The target is the crossover junction endodeoxyribonuclease RusA.

Target sequence: MELKFTVHGEPKGKGRPRFNTKTGHAITPKDTVIYENLVRMEYLNQCGETKFPDDAMLDMRIKAYYTIPPSRPKKKKELMRAGIIRPTKKPDMDNCIKIIADALNKIAYHDDTQIVDCQVRKFYSDDPRVEVRILDIKSPVNK

Starting binder: MSKKERKKALKKFKKKLKKALKKDRKIFKEFKKGGGSKGEQAQEDFDENYQQFDKDYEEYKKAKQ

Backbone model:
Amino acid sequence: MELKFTVHGEPKGKGRPRFNTKTGHAITPKDTVIYENLVRMEYLNQCGETKFPDDAMLDMRIKAYYTIPPSRPKKKKELMRAGIIRPTKKPDMDNCIKIIADALNKIAYHDDTQIVDCQVRKFYSDDPRVEVRILDIKSPVNK
Amino acid sequence: MSKKERKKALKKFKKKLKKALKKDRKIFKEFKKGGGSKGEQAQEDFDENYQQFDKDYEEYKKAKQ
């Protein structure tokens, strides 16, 4: 089984949680909450309520498309569109995967511990977005 | 609940989902631009949109049972 969806808007990475020292509970930054909700709504709109089996081994592949800075020279922008110049800036690859994977817990799959393979690639685009692909790596079937 | 009633509930929910999603895309874009008062407005808009969507989704989940 393979699922694909696009999160429209600039890539966002998982923000660092803060802890409420009175309760001990983690506090997720508001920008992280907003983006994780966007991920869930995009998934629900494009993939419905489809969910991988709880025992599925998953391969998650992410292409993050960053905004081309308007102030760059035309030649540099063309190289960015062509994928020759790629982003070396935040959000970092690990935070890009973390925010997507956390958002989809209990929605696309039971737990992101099911993700056994991961790929994140960073590009520039005139259409900033995050393309997500989730594949079931077929395990040996003993049924 | 009949198969026809479940289809009607899904169709109604999908309309509400698309409306909420369009708002959330805009809210995220405005939050990324904003500091100060624009960021506060985007947070308020998010809270309102999320609360309404959560109600609509819970209503849909109950209706499809």
């Amino acid at each position: 089984m393979e699922l694909k969806f696009t999160v429209h808007g600039e890539p966002k990475g998982k923000g660092r949680p803060r802890f409420n020292t009175k309760t001990g509970h983690a506090i997720t930054p508001k920008d992280t909450v907003i983006y994780e909700n966007l991920v869930r709504m995009e998934y629900l709109n494009q993939c419905g309520e489809t969910k991988f089996p709880d025992d599925a081994m998953l391969d998650m592949r992410i292409k993050a498309y960053y905004t081309i800075p308007p102030s760059r020279p035309k030649k540099k922008k063309e190289l960015m569109r062509a994928g020759i110049i790629r982003p070396t800036k935040k959000p970092d690859m690990d935070n890009c995967i973390k925010i997507i994977a956390d958002a989809l817990n209990k929605i696309a799959y039971h737990d992101d511990t099911q993700i056994v393979d991961c790929q994140v690639r960073k590009f520039y685009s005139d259409d900033p977005r995050v393309e997500v692909r989730i594949l079931d790596i077929k395990s040996p079937v003993n049924k | 609940m009949s198969k026809k009633e479940r289809k009607k509930a899904l169709k109604k929910f999908k309309k509400k989902l698309k409306k909420a999603l369009k708002k959330d895309r805009k809210i995220f874009k405005e939050f990324k631009k904003g500091g100060g008062s624009k960021g506060e407005q985007a947070q308020e808009d998010f809270d309102e949109n999320y609360q309404q969507f959560d109600k609509d989704y819970e209503e849909y989940k109950k209706a499809k049972q």

All structures and binding changes here come from a prediction model, not from measurement.

## Trial 1: K18R

What does K18R, in the binder's first helix, do to the starting design, our first reference? Predicted binding is essentially unchanged. K18 hydrogen-bonds to target N45, whereas arginine only grazes it, suggesting that this bond matters little. K18 stays.

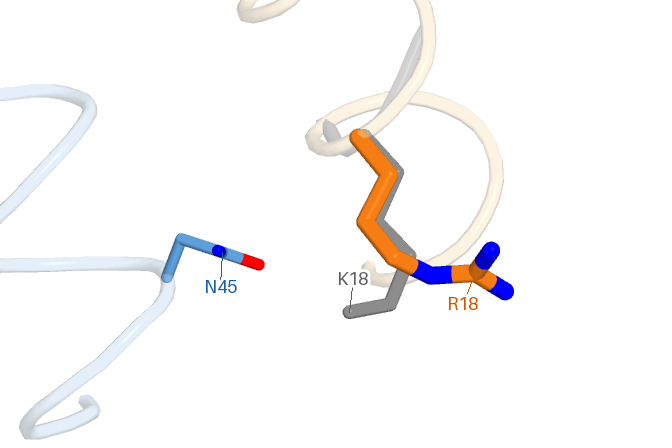
K18R beside target N45, with the old side chain gray, the new one orange and target residues blue. The close-ups each come from a single predicted structure, whose polar contacts are dashed; the description keeps to bonds found in a majority of the models.

## Trial 2: L21M

How does L21M fare? It is predicted to diminish binding sharply. Both side chains lie against target M41, E42 and N45, but neighboring contacts reshuffle, with binder F28 losing target L38 and binder R25 losing target H8. The longer methionine may fit this space poorly. Leucine remains.

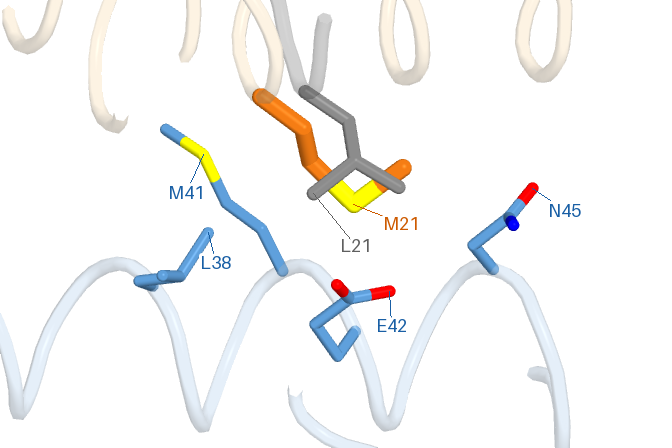
L21M with target L38, M41, E42 and N45.

## Trial 3: A20W

What follows from A20W, also in the first helix? Predicted binding is much weaker. Tryptophan rests on target M41 just as alanine does, so the contacts don't explain the loss, though the large ring may be hard to accommodate. A20 is kept.

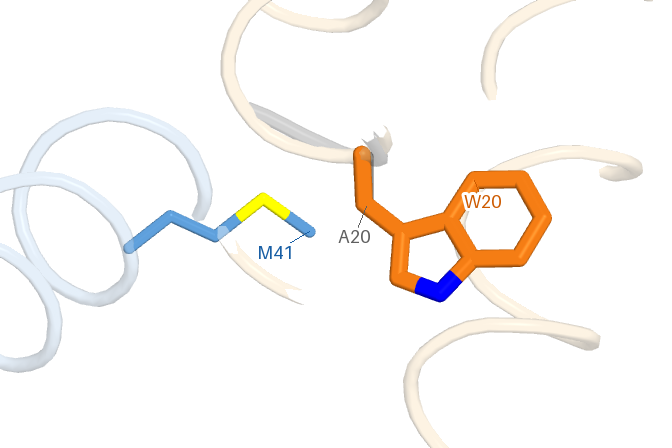
A20W next to target M41.

## Trial 4: K11R

Does K11R change anything? The mutation is predicted to be harmless, with no benefit either. Neither side chain makes lasting contact with the target, and the positive charge is preserved. The reference stands.

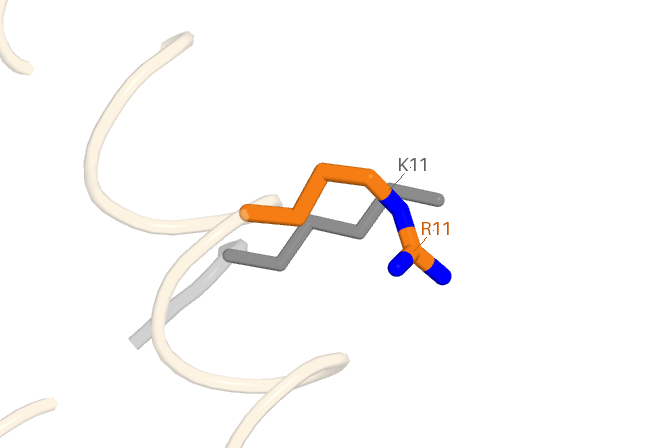
K11R, with no target residue near enough to draw.

## Trial 5: K64E

What happens with K64E, at the end of the second helix? It is predicted to destabilize the complex severely. K64 forms a salt bridge with target E49, while the variant cannot be placed on the target with confidence. Putting one negative charge opposite another probably turns attraction into repulsion. Lysine stays.

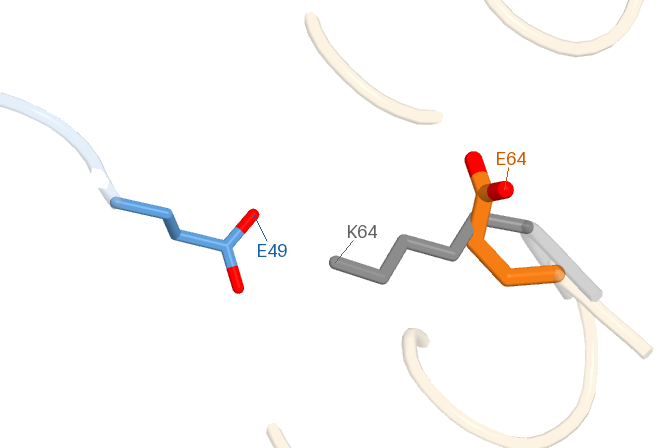
K64E near target E49, with the variant laid onto the earlier design's pose.

## Trial 6: R25K

How does the first helix respond to R25K? The change is computed to be highly unfavorable. R25 lies against target H8 and forms a salt bridge with target E42; with lysine, the binding pose becomes uncertain. Charge alone seems insufficient, and arginine's reach and flat guanidinium group may be needed to engage both partners. R25 is retained.

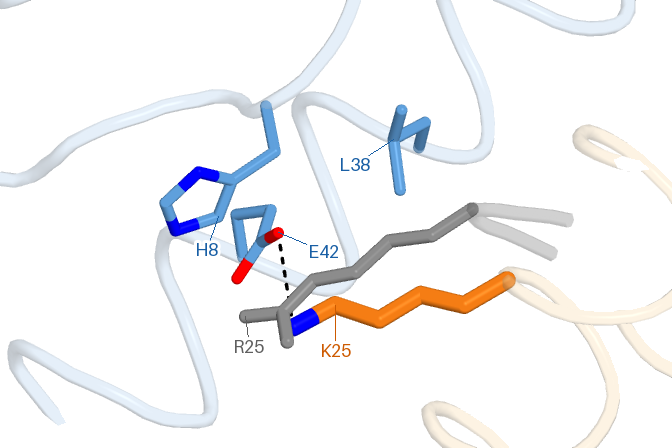
R25K with target H8, L38 and E42.

## Trial 7: L17F

What is the effect of L17F? Predicted binding is weaker. Phenylalanine keeps leucine's contacts with target M41, L44 and N45, but binder A20 loses M41, Y57 loses L44, and Y60 loses its hydrogen bond to target E49. The ring may crowd a patch that both helices share. The reference keeps L17.

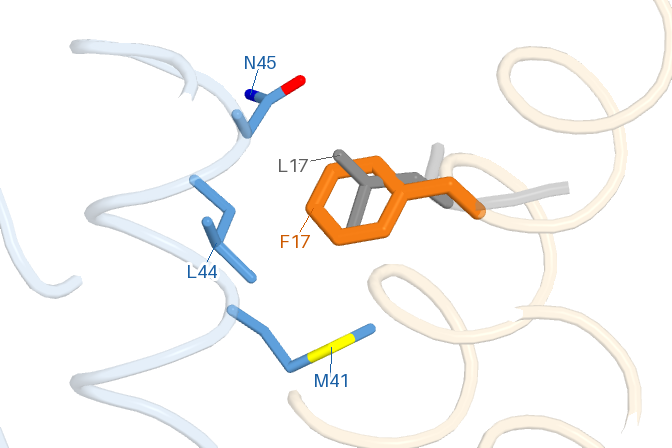
L17F against target M41, L44 and N45.

## Trial 8: Q43A

How does Q43A, in the second helix, compare? It is predicted to boost binding. Glutamine and alanine both touch target K30, so the contacts leave the gain unexplained. Alanine's preference for helices, or its smaller size, could contribute. The Q43A design becomes the reference.

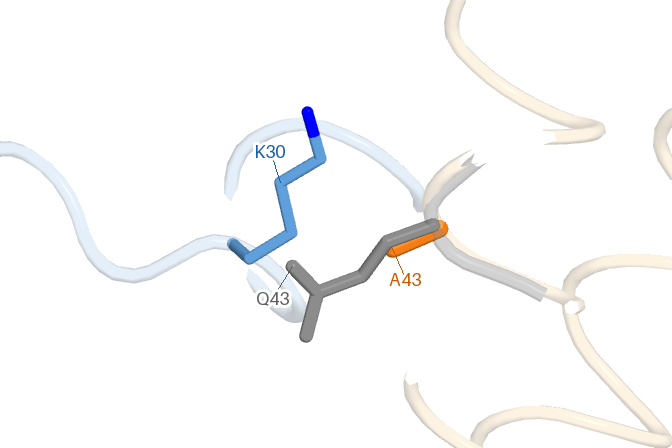
Q43A beside target K30.

## Trial 9: Y57F

What does Y57F do to this reference? Predicted binding is far weaker. The second-helix ring still sits on target L44, but without its hydroxyl it cannot hydrogen-bond to target E49. That bond appears important, and a new contact between binder F53 and L44 does not compensate. Tyrosine stays.

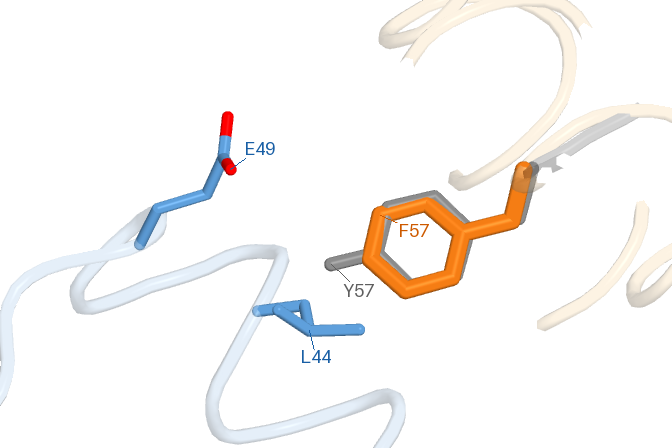
Y57F with target L44 and E49.

## Trial 10: L21V

What comes of L21V? The mutation is predicted to stabilize the complex. Valine keeps the contacts with target M41, E42 and N45. Binder F53 gains target L44 and Y57 settles against E49, although L17 loses M41 and F28 loses G9. Taken with L21M, this suggests that a compact side chain here lets the helices seat better. The reference is now Q43A/L21V.

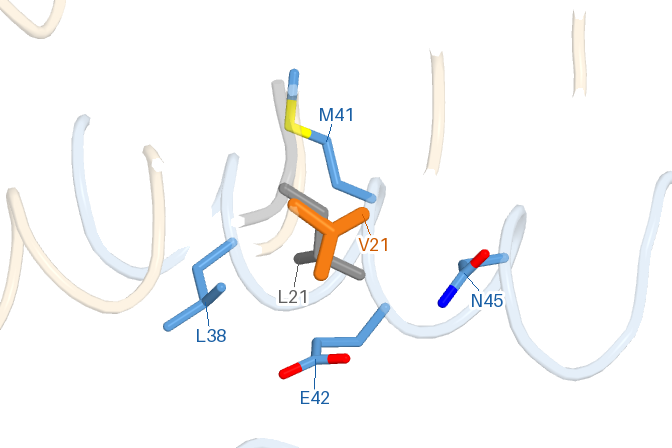
L21V with target L38, M41, E42 and N45.

## Trial 11: K32R

Does K32R, late in the first helix, make a difference? Predicted binding holds about level. Lysine's salt bridge to target E10 gives way to arginine leaning on E10 and hydrogen-bonding to the backbone of E10 and P11. The two ways of engaging this loop seem comparable, and K32 remains.

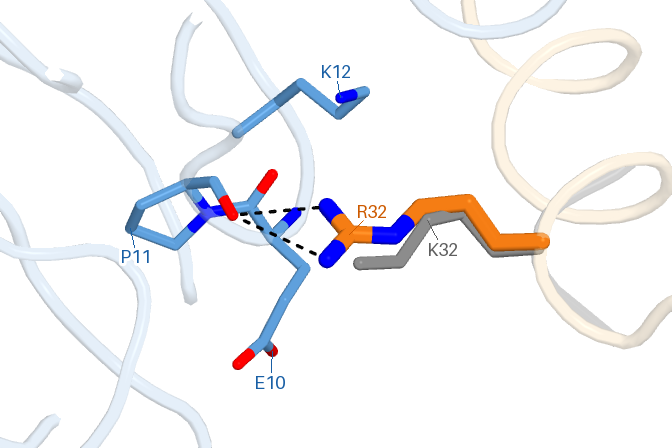
K32R near target E10, P11 and K12.

## Trial 12: K14R

And K14R, earlier in the same helix? It is computed to be neutral. Lysine has no persistent partner on the target and arginine merely brushes target N45, consistent with a peripheral position. The mutation is not adopted.

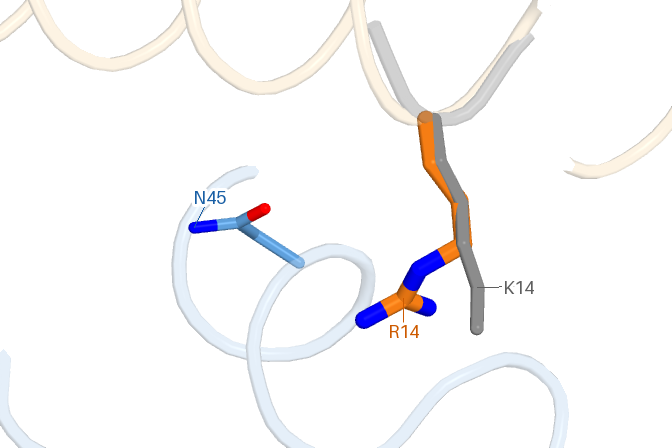
K14R near target N45.

## Trial 13: F28R

What results from F28R? It is predicted to be very harmful. F28 nestles against target K12, I34, Y35 and L38, a largely hydrophobic patch, whereas arginine only hydrogen-bonds to the backbone of target H8. The binder shifts, and despite new contacts elsewhere, its D24 loses hydrogen bonds to target N37 and L38. The ring probably anchors this end of the helix, and it stays.

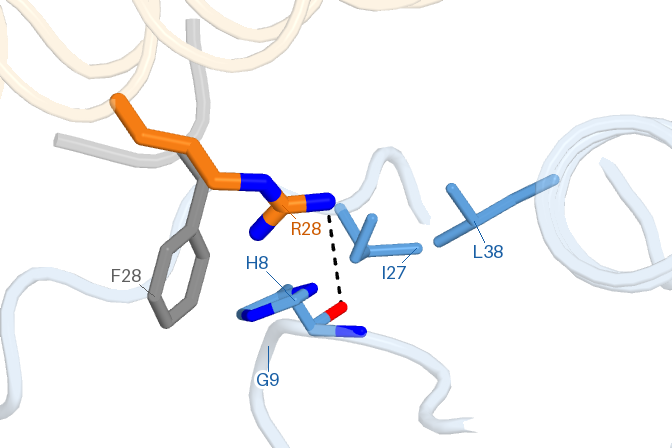
F28R with target H8, G9, I27 and L38, the old binder laid onto the new pose.

## Trial 14: K64Y

Where does K64Y leave the design? It is predicted to diminish binding. Tyrosine finds no stable contact to replace the salt bridge to target E49, and the distant bridge from binder K32 to target E10 also goes. Together with K64E, this points to a preference for positive charge here. K64 is kept.

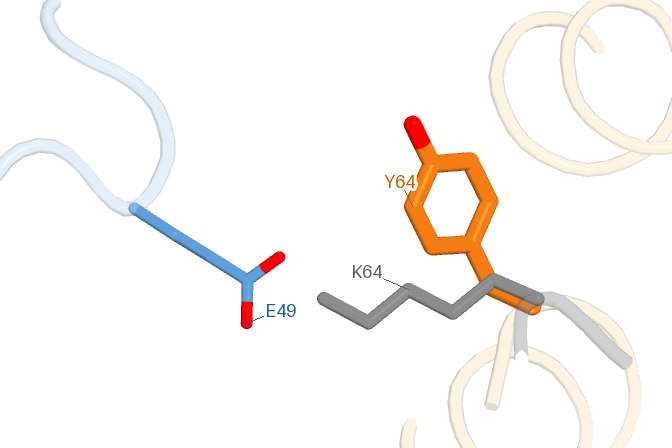
K64Y near target E49.

## Trial 15: Y50S

How does the second helix take Y50S? Predicted binding scarcely moves. Tyrosine lies against target N37, which serine hardly reaches. Binder D24 loses its contacts with target L38 and M41, while K32 gains a hydrogen bond to the backbone of target P11. The ring seems dispensable in this setting, but with nothing gained, Y50 remains.

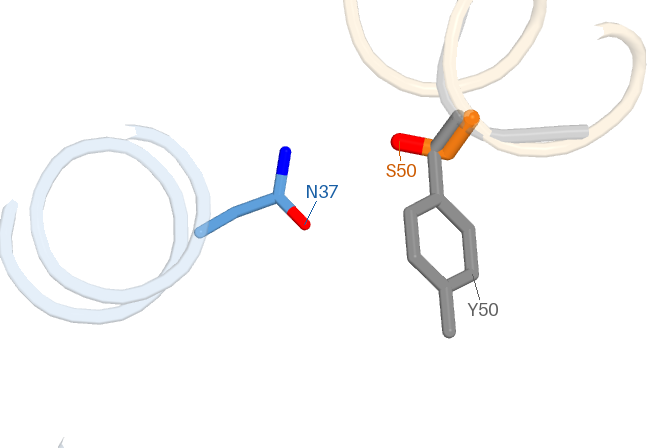
Y50S beside target N37.

## Trial 16: I27M

What about I27M in the binder's first helix? The mutation is computed to be strongly unfavorable. Isoleucine only skims target I34, methionine has no consistent contact, and binder K32 loses its salt bridge to target E10. These changes hardly explain so large a drop; isoleucine may support the binder's own fold. It is retained.

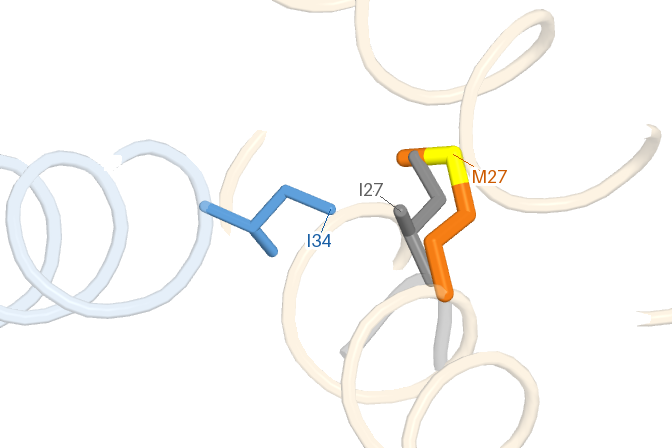
Binder mutation I27M near target I34.

## Trial 17: K18S

What effect does K18S have? It is predicted to be harmless. In the current reference, K18 makes only glancing contact with target N45, as does serine. Like K18R, this suggests a tolerant position. The reference is unchanged.

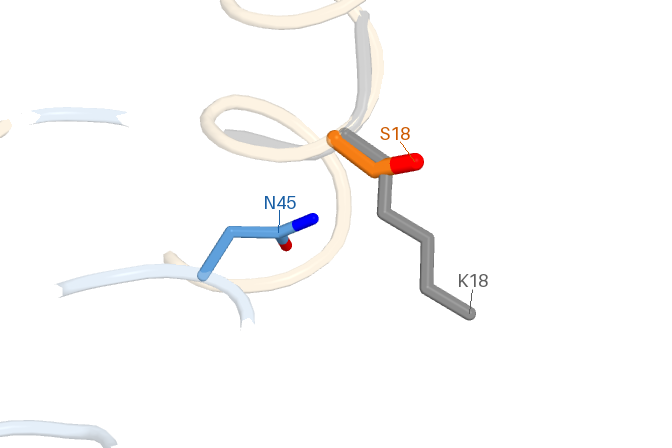
K18S beside target N45.

## Trial 18: D24A

How does D24A, in the first helix, turn out? Predicted binding is stronger. Aspartate hydrogen-bonds to target N37 and the L38 backbone and presses on L38 and M41; alanine touches only M41. Binder F28, F46 and Y50 gain contacts with target G9, L38 and M41, respectively, though a few others go, including K32's salt bridge. Burying a charge on this hydrophobic surface may cost more than its hydrogen bonds repay. D24A is carried forward.

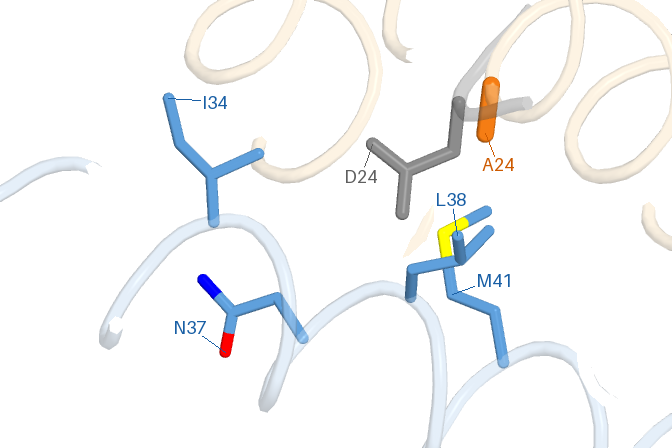
D24A with target I34, N37, L38 and M41.

## What the predictions favor

The best design overall is L21V/D24A/Q43A, with a confidently modelled interface and much stronger predicted binding than the start.

Final binder: MSKKERKKALKKFKKKLKKAVKKARKIFKEFKKGGGSKGEQAAEDFDENYQQFDKDYEEYKKAKQ

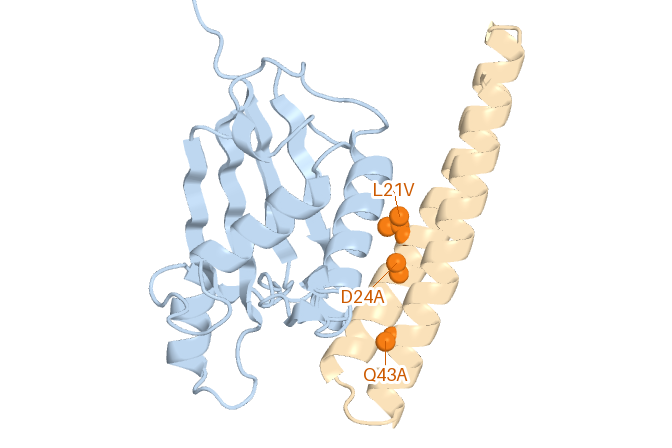
The final complex, with the target pale blue, the binder pale orange and side chains that differ from the start as orange spheres.

The predictions favor hydrophobic cover for the target helix bearing I34, L38, M41 and L44. Binder F28 appears central, with leucine preferred over phenylalanine at 17 and isoleucine over methionine at 27. F13, F31, F46 and F53 also line the interface, but are untested. Small side chains do best at binder positions 20, 21, 24 and 43: valine at 21 and alanine at the others.

Around this core, the target's glutamates favor specific partners: binder R25 for E42, and both Y57's hydroxyl and K64's positive charge for E49. Binder positions 11, 14, 18, 32 and 50 tolerate the substitutions tried.

The changes to avoid are longer or bulkier side chains facing target M41, charge at binder positions 24 and 28, lysine in place of R25, and loss of either partner of target E49.